A methionine on one of the target's helices is the landmark of this site, a flexible, greasy side chain with a valine, a tyrosine and some acidic residues nearby. The target is a GIY-YIG domain-containing protein from Pseudomonadota, and the binder is a helical miniprotein of 67 residues. Every structure and change in binding described here is computed, and none has been measured.

The target: MAFMGANRYAAFAQPWTDHLEKSLNFQQAYAALESLIHSLPSLFSDVTVNFAFGENRPAIGDWLDPLNLGLLATGDGIGSKSGVYFFGSPEGEIIYIGKATKNNLHHRVWDHVKTPQVELDGRRTFPKHGFSERSYTPEQTACILGGDAFLGVVTVSDPELVSMVEVYLHTVHVKTHGCLPCLNKQIG

The starting binder: MLSEKEIEALAEIFGDFISVFGGMSKEEFREALRNPEDKDKVIEKLQDIFERLGVDSSKFFKRLKSL

Structure prediction before any mutation:
């Protein structure tokens, strides 16, 4: 057992199974969403659900400059669609779950991070972010500001279902961990 | 028209939600979804909760009632 610095609550099961973050990871969130789709065929059987980026979710800082506000739209054309999106920590833990219901994934995702600063190597950082600064600690927002947060996007071809998908994912998170993702302030 | 599996999924998705905001237990919600006379009433109750929270979901609830 290599766990050190046992300032956690349980003395023996600290490093991999316990107390680091009370959040879903991307794999768990995606599995929950697939379970939803299979559980409600009356709603989803003729609806296309696309897990954009697959396993290769980009860090938000890896995308070029702000004229790439269409980055979500120009790659797979997902920025002009509806669906749910996720910010994840560098470790892959979900820190935010949001939605776009008006074929506006591009605007919804980028509203959170504002205009990026482009570094010499082309990487983006965010000197100001759209999450309320007074509501969050520097630790909660550091990976967003540094451009290290991963972005997951799942498009849903029927925008009328998107609000339910987001509520479901929030509910799964609360049910599993007793809380929302750390940057979400309310269900929905 | 909702299958038993779908009723359980809806109860799982919304049951804790409606018990906190709607004054109805998860079990009451599940049973109401099974009963055609009660299904539309509980869906409308859930819609009213969403409306009070400012969530625009009227098209979703219309579709849900049609099932």
């Amino acid at each position: 057992m290599a766990f050190m610095g046992a300032n956690r609550y349980a003395a023996f099961a600290q490093p991999w199974t316990d107390h680091l973050e009370k959040s879903l990871n991307f794999q768990q969130a995606y599995a929950a969403l697939e379970s939803l789709i299979h559980s409600l065929p009356s709603l989803f059987s003729d609806v296309t659900v696309n897990f954009a980026f697959g396993e290769n979710r980009p860090a938000i800082g890896d995308w070029l400059d702000p004229l790439n506000l269409g980055l979500l739209a120009t790659g797979d054309g997902i920025g002009s669609k509806s669906g749910v999106y996720f910010f994840g920590s560098p470790e892959g833990e979900i820190i935010y779950i949001g939605k776009a219901t008006k074929n506006n994934l591009h605007h919804r995702v980028w509203d959170h991070v504002k205009t990026p600063q482009v570094e010499l190597d082309g990487r983006r950082t965010f000197p100001k972010h759209g999450f309320s600064e007074r509501s969050y600690t520097p630790e909660q927002t550091a990976c967003i500001l540094g451009g290290d947060a991963f972005l997951g996007v799942v498009t849903v071809s029927d925008p009328e279902l998107v609000s339910m998908v987001e509520v479901y994912l929030h509910t799964v998170h609360v049910k599993t961990h007793g809380c929302l993702p750390c940057l979400n302030k309310q269900i929905g | 028209m909702l299958s038993e599996k779908e009723i359980e999924a809806l109860a799982e998705i919304f049951g804790d939600f409606i018990s906190v905001f709607g004054g109805m237990s998860k079990e009451e919600f599940r049973e109401a979804l099974r009963n055609p006379e009660d299904k539309d009433k509980v869906i409308e109750k859930l819609q009213d909760i969403f409306e009070r929270l400012g969530v625009d979901s009227s098209k979703f609830f219309k579709r849900l009632k049609s099932l």

At the outset, the binder's helix 1 runs from the target's Ser42 to its Tyr168, while Phe14 and Phe60 of the binder both rest on that methionine, Met164. Each step makes substitutions in the best design so far, called the reference, and is judged against it.

Before V55I goes on the order sheet, is it predicted to hurt binding?

Result: No, it is predicted to help, and it enters the reference. Val55, in a binder loop, has no steady contact with the target. Isoleucine, one carbon longer, reaches the target's Val167, Ile187 and Gly188. That reach probably lets it bury nonpolar surface that valine leaves uncovered.

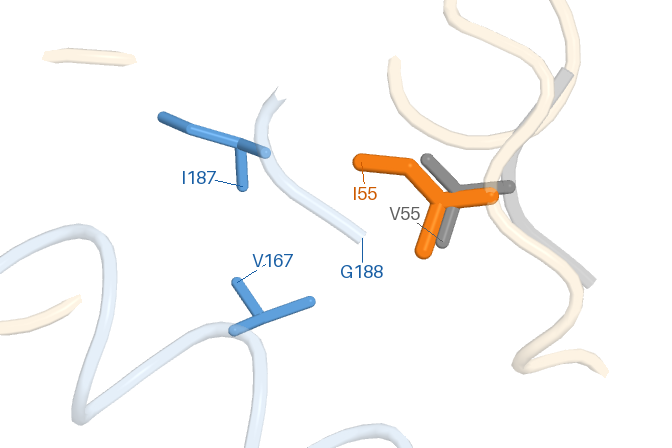
V55I beside Val167, Ile187 and Gly188, with the old side chain in gray, the new one in orange and target residues in blue. The close-ups each come from a single predicted structure, whose polar contacts are dashed; the text counts only contacts that most of the models share.

Does L53Y sacrifice predicted binding strength?

Result: Yes, predicted strength drops, so leucine stays. Leu53, on the binder's helix 3, only grazes the target's Arg8. Tyrosine instead lies against the target's Ile187 and makes a hydrogen bond involving the backbone with its Gln186. These look like gains, so the contacts do not explain the loss.

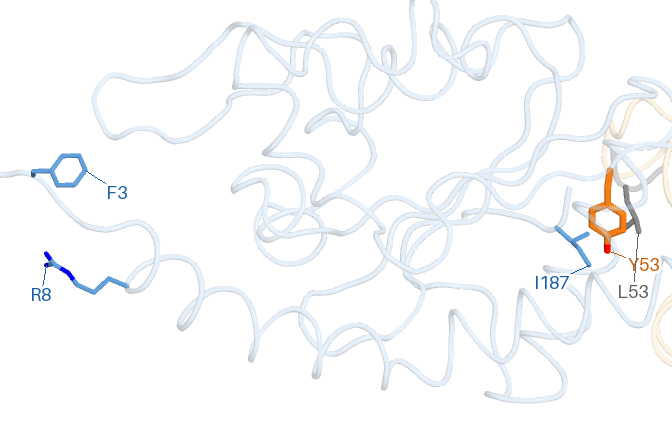
L53Y with the target's Phe3, Arg8 and Ile187.

Is predicted binding preserved, improved or reduced following E6S and F14V?

Result: Greatly reduced, with no reliable placement of the binder, and both are dropped. On helix 1, Glu6 normally lies along the target's Leu40, Pro41 and Ser42, hydrogen bonding to the serine's side chain and backbone, while Phe14 covers Met164. Both replacements are shorter and may fall short of those partners, but their effects cannot be separated.

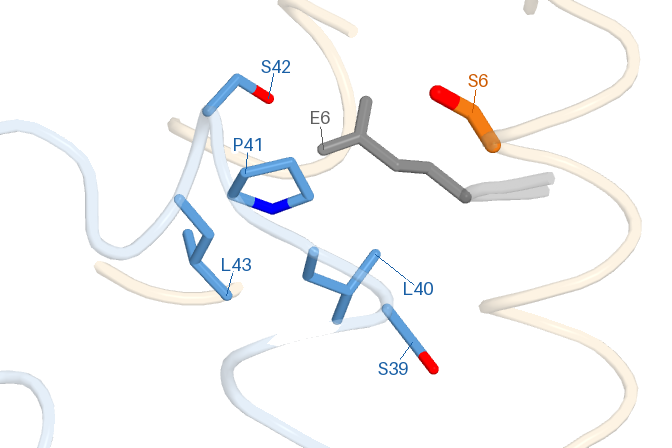
E6S beside the target's stretch from Ser39 to Leu43.

Can E6R with L67I be regarded as beneficial for modelled engagement of the target?

Result: No, the pair is predicted to be very detrimental, and the reference stands. The complex is too uncertain to read new contacts from. Arginine cannot accept hydrogen bonds as Glu6 does, and isoleucine reshapes the binder's terminal Leu67, which sits against the target's Ser42 and Leu43. Either could be responsible.

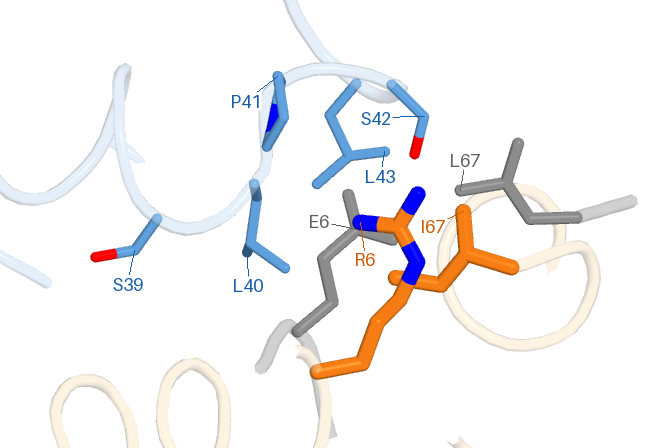
E6R and L67I around the target's Leu40, Pro41, Ser42 and Leu43.

Would ordering I13L mean accepting weaker predicted binding?

Result: No, the prediction improves, and Leu13 is carried forward. In the reference, Ile13 on helix 1 touches the target's Met164 and Tyr168. Leucine keeps Tyr168 in this model, and the binder's Phe50 picks up Met164. Moving the branch away from the backbone may suit the helix and let its neighbors settle better.

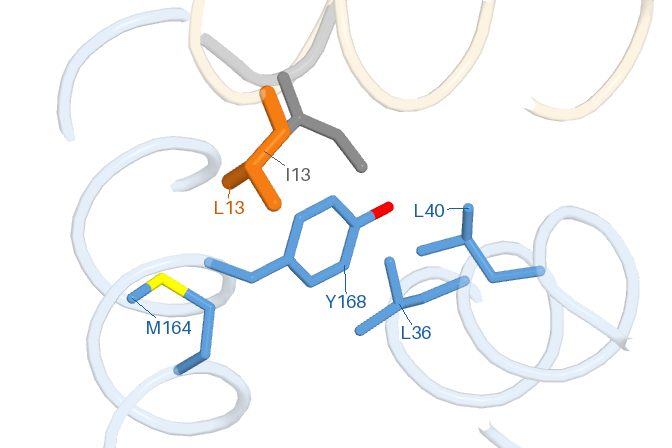
I13L among the target's Leu36, Leu40, Met164 and Tyr168.

Do S57A and S66A together cost any predicted strength?

Result: No, computed strength improves, and both join the reference. The binder's loop residue Ser57 just brushes the target's Met164, whereas alanine packs against it, a sensible match for a nonpolar neighbor. Position 66, on helix 4, has no steady target contact either way, though alanine may stabilize that helix. Neither substitution can claim the gain alone.

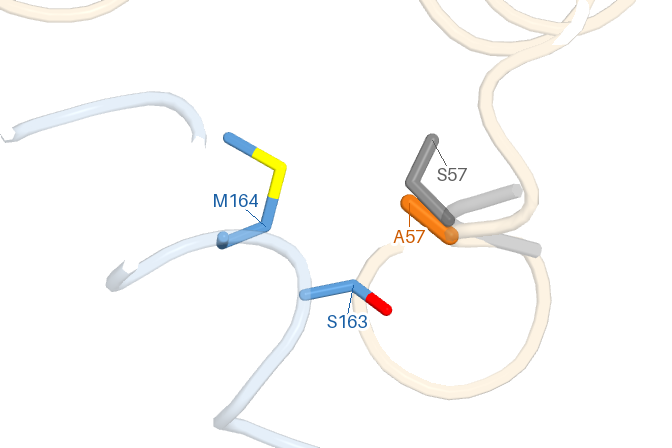
S57A next to the target's Ser163 and Met164.

Following A57W and F60L, does modelled binding hold, rise or fall?

Result: It falls sharply, no convincing complex emerges, and neither is kept. The binder's Ala57 touches the target's Met164, and Phe60 on helix 4 spans its Leu43, Leu161 and Met164. Tryptophan may crowd the first spot, leucine may underfill the second, or both.

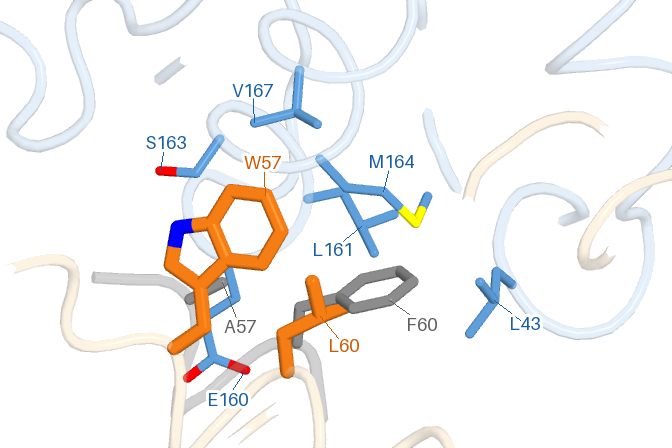
A57W and F60L near the target's Leu43, Leu161, Ser163 and Met164.

Should L67A be counted as a benefit to predicted engagement?

Result: No, it is predicted to be highly detrimental, leaving the binder's position uncertain, so Leu67 stays. This last residue of the binder rests on the target's Ser42 and Leu43, and a methyl group is probably too small to cover them. A residue at the very end of a chain can still matter greatly.

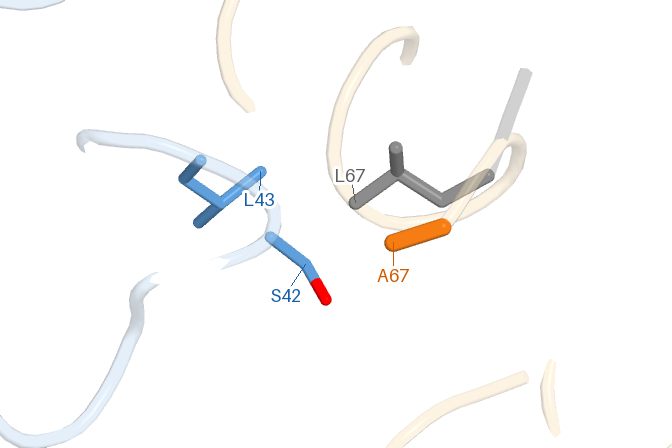
L67A beside the target's Ser42 and Leu43.

Before R63E is ordered, should we expect it to hurt binding?

Result: Yes, predicted binding suffers badly, with no trustworthy arrangement of the complex, and arginine is retained. Arg63, on the binder's helix 4, forms salt bridges with the target's Asp158 and Glu160. Glutamate would put a negative charge beside those acids, presumably turning attraction into repulsion.

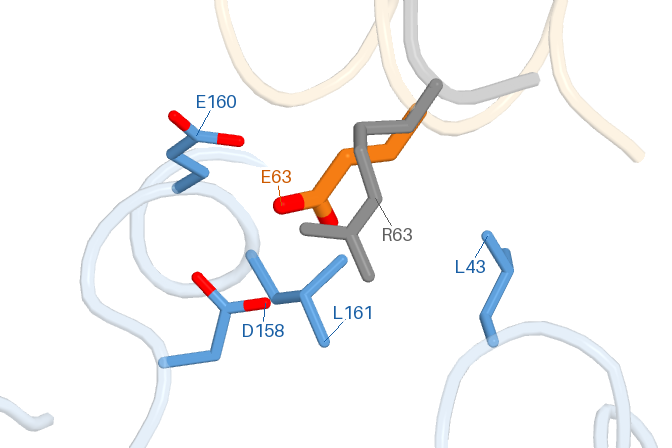
R63E with the target's Leu43, Asp158, Glu160 and Leu161.

Is computed strength sacrificed by K5L with F14A?

Result: Yes, a great deal of computed strength is lost, and both are discarded. Lys5 on helix 1 hydrogen bonds to the backbone of the target's His38 and leans on its Ser39. Leucine cannot make that bond and hardly reaches the serine. Alanine at binder position 14 gives up Met164, and the binder's Glu12 loses a hydrogen bond with the target's Lys175. The blame cannot be assigned to one substitution.

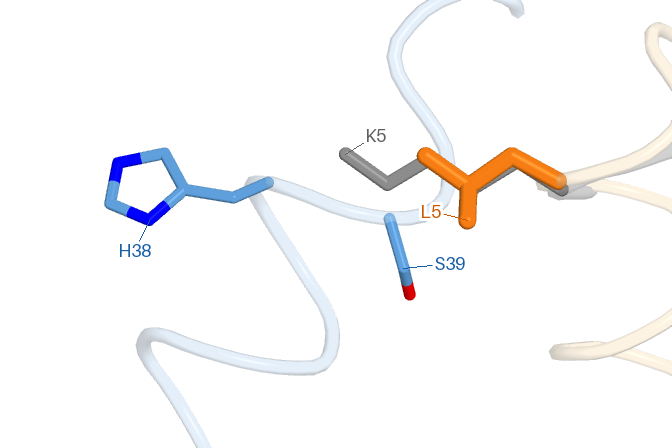
K5L next to the target's His38 and Ser39.

Do K5E and F50L leave predicted binding preserved, improved or reduced?

Result: Much reduced, so the reference is unchanged. Glutamate at binder position 5 also loses the bond to the target's His38 and only skims Ser39. On helix 3, Phe50 covers the target's Met164 and Val167, while leucine keeps only Met164. A missing hydrogen bond donor and thinner packing are both plausible causes.

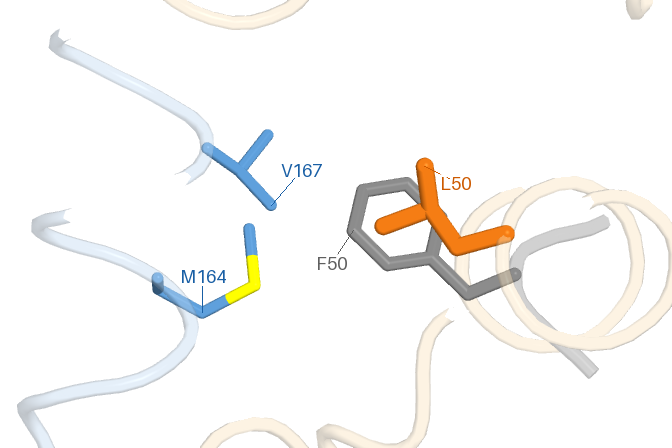
F50L with the target's Met164 and Val167.

Can K5Q be called beneficial for engagement in the model?

Result: No, it is predicted to be about neutral, and Lys5 remains. Glutamine preserves both the hydrogen bond to the target's His38 backbone and the contact with Ser39. Like lysine, and unlike leucine or glutamate, its side chain can donate a hydrogen bond, which suggests that the positive charge itself is dispensable.

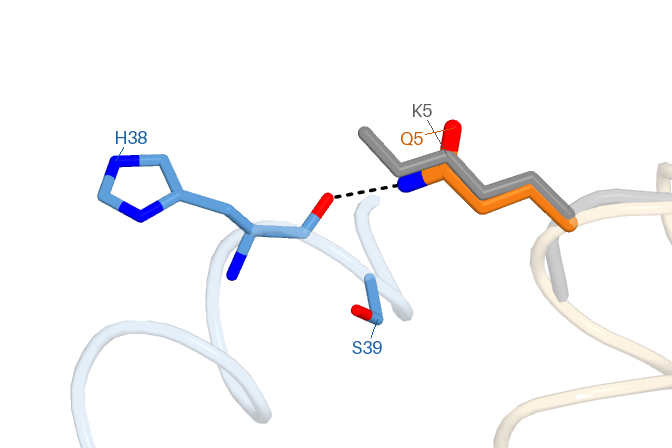
K5Q beside the target's His38 and Ser39.

If F60L goes on the order sheet by itself, is it expected to hurt?

Result: Yes, predicted binding suffers severely, and Phe60 stays. Leucine still touches the target's Leu43 and Met164 but loses Leu161. The whole binder shifts, and its Glu6 lets go of the target's Leu40, Pro41 and Ser42 backbone. The ring seems to help seat the binder, and losing it could be enough to explain the earlier result with A57W.

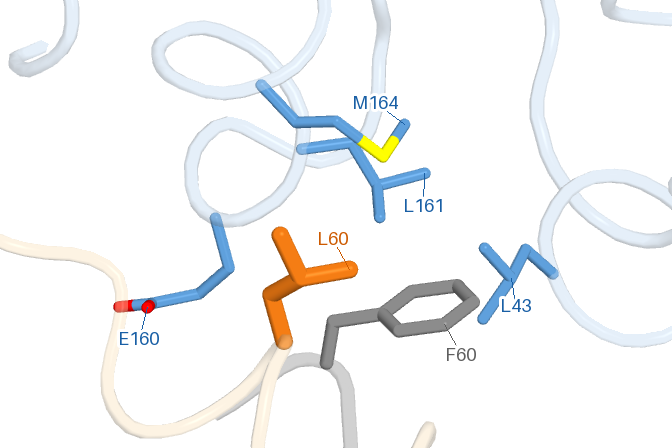
F60L among the target's Leu43, Glu160, Leu161 and Met164.

Does L13Y give up any predicted strength?

Result: No, predicted strength is roughly preserved, though without a gain the reference keeps leucine. The binder's Leu13 now touches the target's Met164 and Tyr168. Tyrosine keeps Tyr168, trades Met164 for Leu36 and Ser39, and hydrogen bonds to that serine. The binder's Ala9 meanwhile comes off the target's Leu40, so gains and losses may cancel.

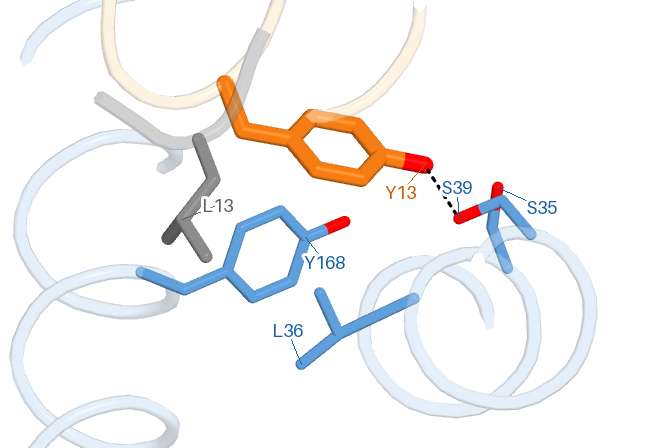
L13Y with the target's Ser35, Leu36, Ser39 and Tyr168.

Is modelled binding maintained, strengthened or weakened after F14L and A57I?

Result: Strengthened, and both enter the reference. The binder's Phe14 and Ala57 each touched the target's Met164. Leu14 has no steady target contact, and Ile57 lies against the target's Ser163. Elsewhere the binder's Phe21 gains the target's Arg8, while its Phe50 leaves Val167 and its Asp56 loses a hydrogen bond with Ser163. The contacts offer no clear explanation, but they show that a ring at position 14 is not essential in this combination.

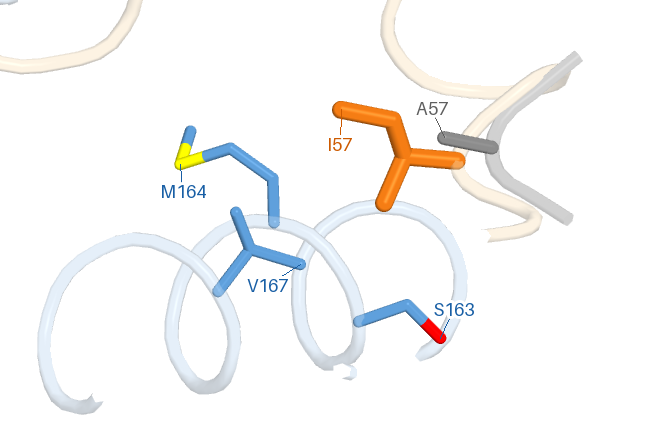
A57I near the target's Ser163, Met164 and Val167.

Can F17L be regarded as a predicted benefit?

Result: No, it is predicted to be detrimental and is left out. Phe17 on the binder's helix 1 bridges the target's Phe12, Val167 and Ile187, while leucine reaches only Phe12. Binder residues Lys5, Ala9 and Glu12 also lose contacts. The broad ring probably fills this hydrophobic patch better.

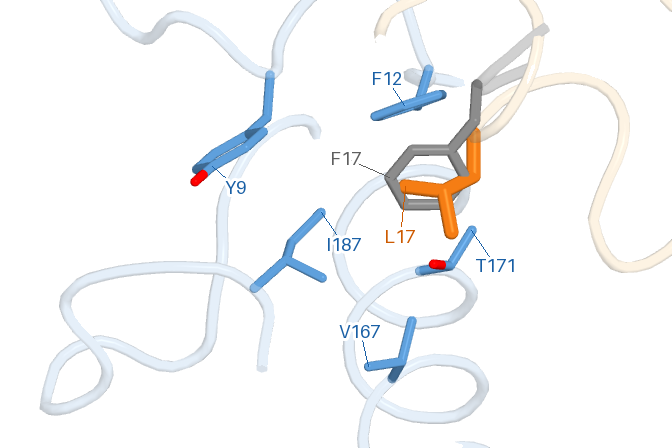
F17L with the target's Tyr9, Phe12, Val167, Thr171 and Ile187.

Before ordering K5Q together with F17L, should we expect binding to suffer?

Result: Yes, predicted binding again suffers, and neither is adopted. The binder's Gln5 loses the contact lysine makes with the target's Ser39, and Leu17 meets the target's Thr171 in place of Phe12, Val167 and Ile187. Since K5Q was neutral earlier and F17L hurt alone, the missing ring is the likelier cause.

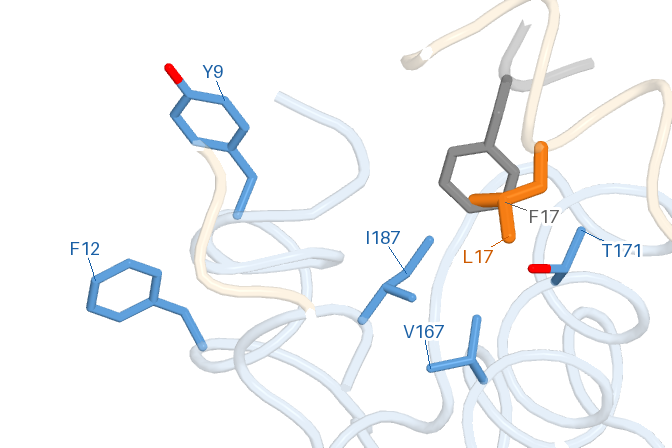
F17L, made alongside K5Q, near the target's Phe12, Val167, Thr171 and Ile187.

Do E6S and K59L sacrifice predicted binding strength?

Result: Yes, the predicted loss is large, no dependable complex forms, and both are dropped. Serine is probably too short to reproduce the hydrogen bonds from the binder's Glu6 to the target's Ser42. On helix 4, leucine removes the positive charge of Lys59, which lies against the target's Glu160. Either change could contribute.

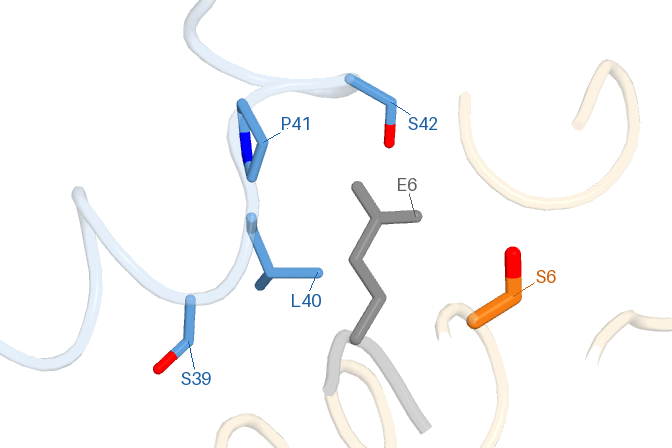
E6S beside the target's Ser39, Leu40, Pro41 and Ser42.

The best design overall carries I13L, F14L, V55I, S57I (by way of alanine) and S66A. It is predicted to bind far better than the starting binder, and its interface is modelled with confidence.

Its sequence: MLSEKEIEALAELLGDFISVFGGMSKEEFREALRNPEDKDKVIEKLQDIFERLGIDISKFFKRLKAL

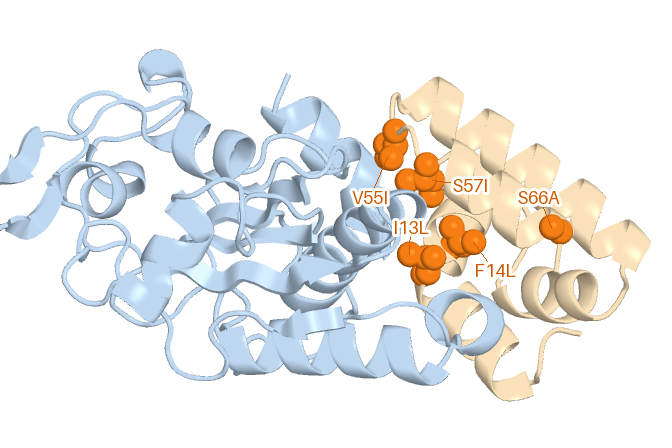
The final complex, with the target in pale blue, the binder in pale orange and side chains that differ from the start as orange spheres.

The predictions favor a binder that covers this target's hydrophobic surface with well-fitted side chains. The clearest cases are binder Phe60 on the target's Leu43 and Met164, Phe17 across its Phe12, Val167 and Ile187, and Leu67 on its Ser42 and Leu43. Isoleucine at binder position 55 adds reach toward Ile187, and leucine or tyrosine at 13 suits the target's Tyr168. Leu14 and Ile57 are favored as a pair.

Among the binder's polar residues, the predictions favor Arg63 facing the target's Asp158 and Glu160. They also support keeping Glu6 at the target's Ser42, although it was only ever replaced alongside another residue. Position 5 accepts lysine or glutamine. The changes to avoid are smaller side chains at 17, 60 or 67, an acid at 63, and tyrosine at 53, where new contacts come with weaker predicted binding.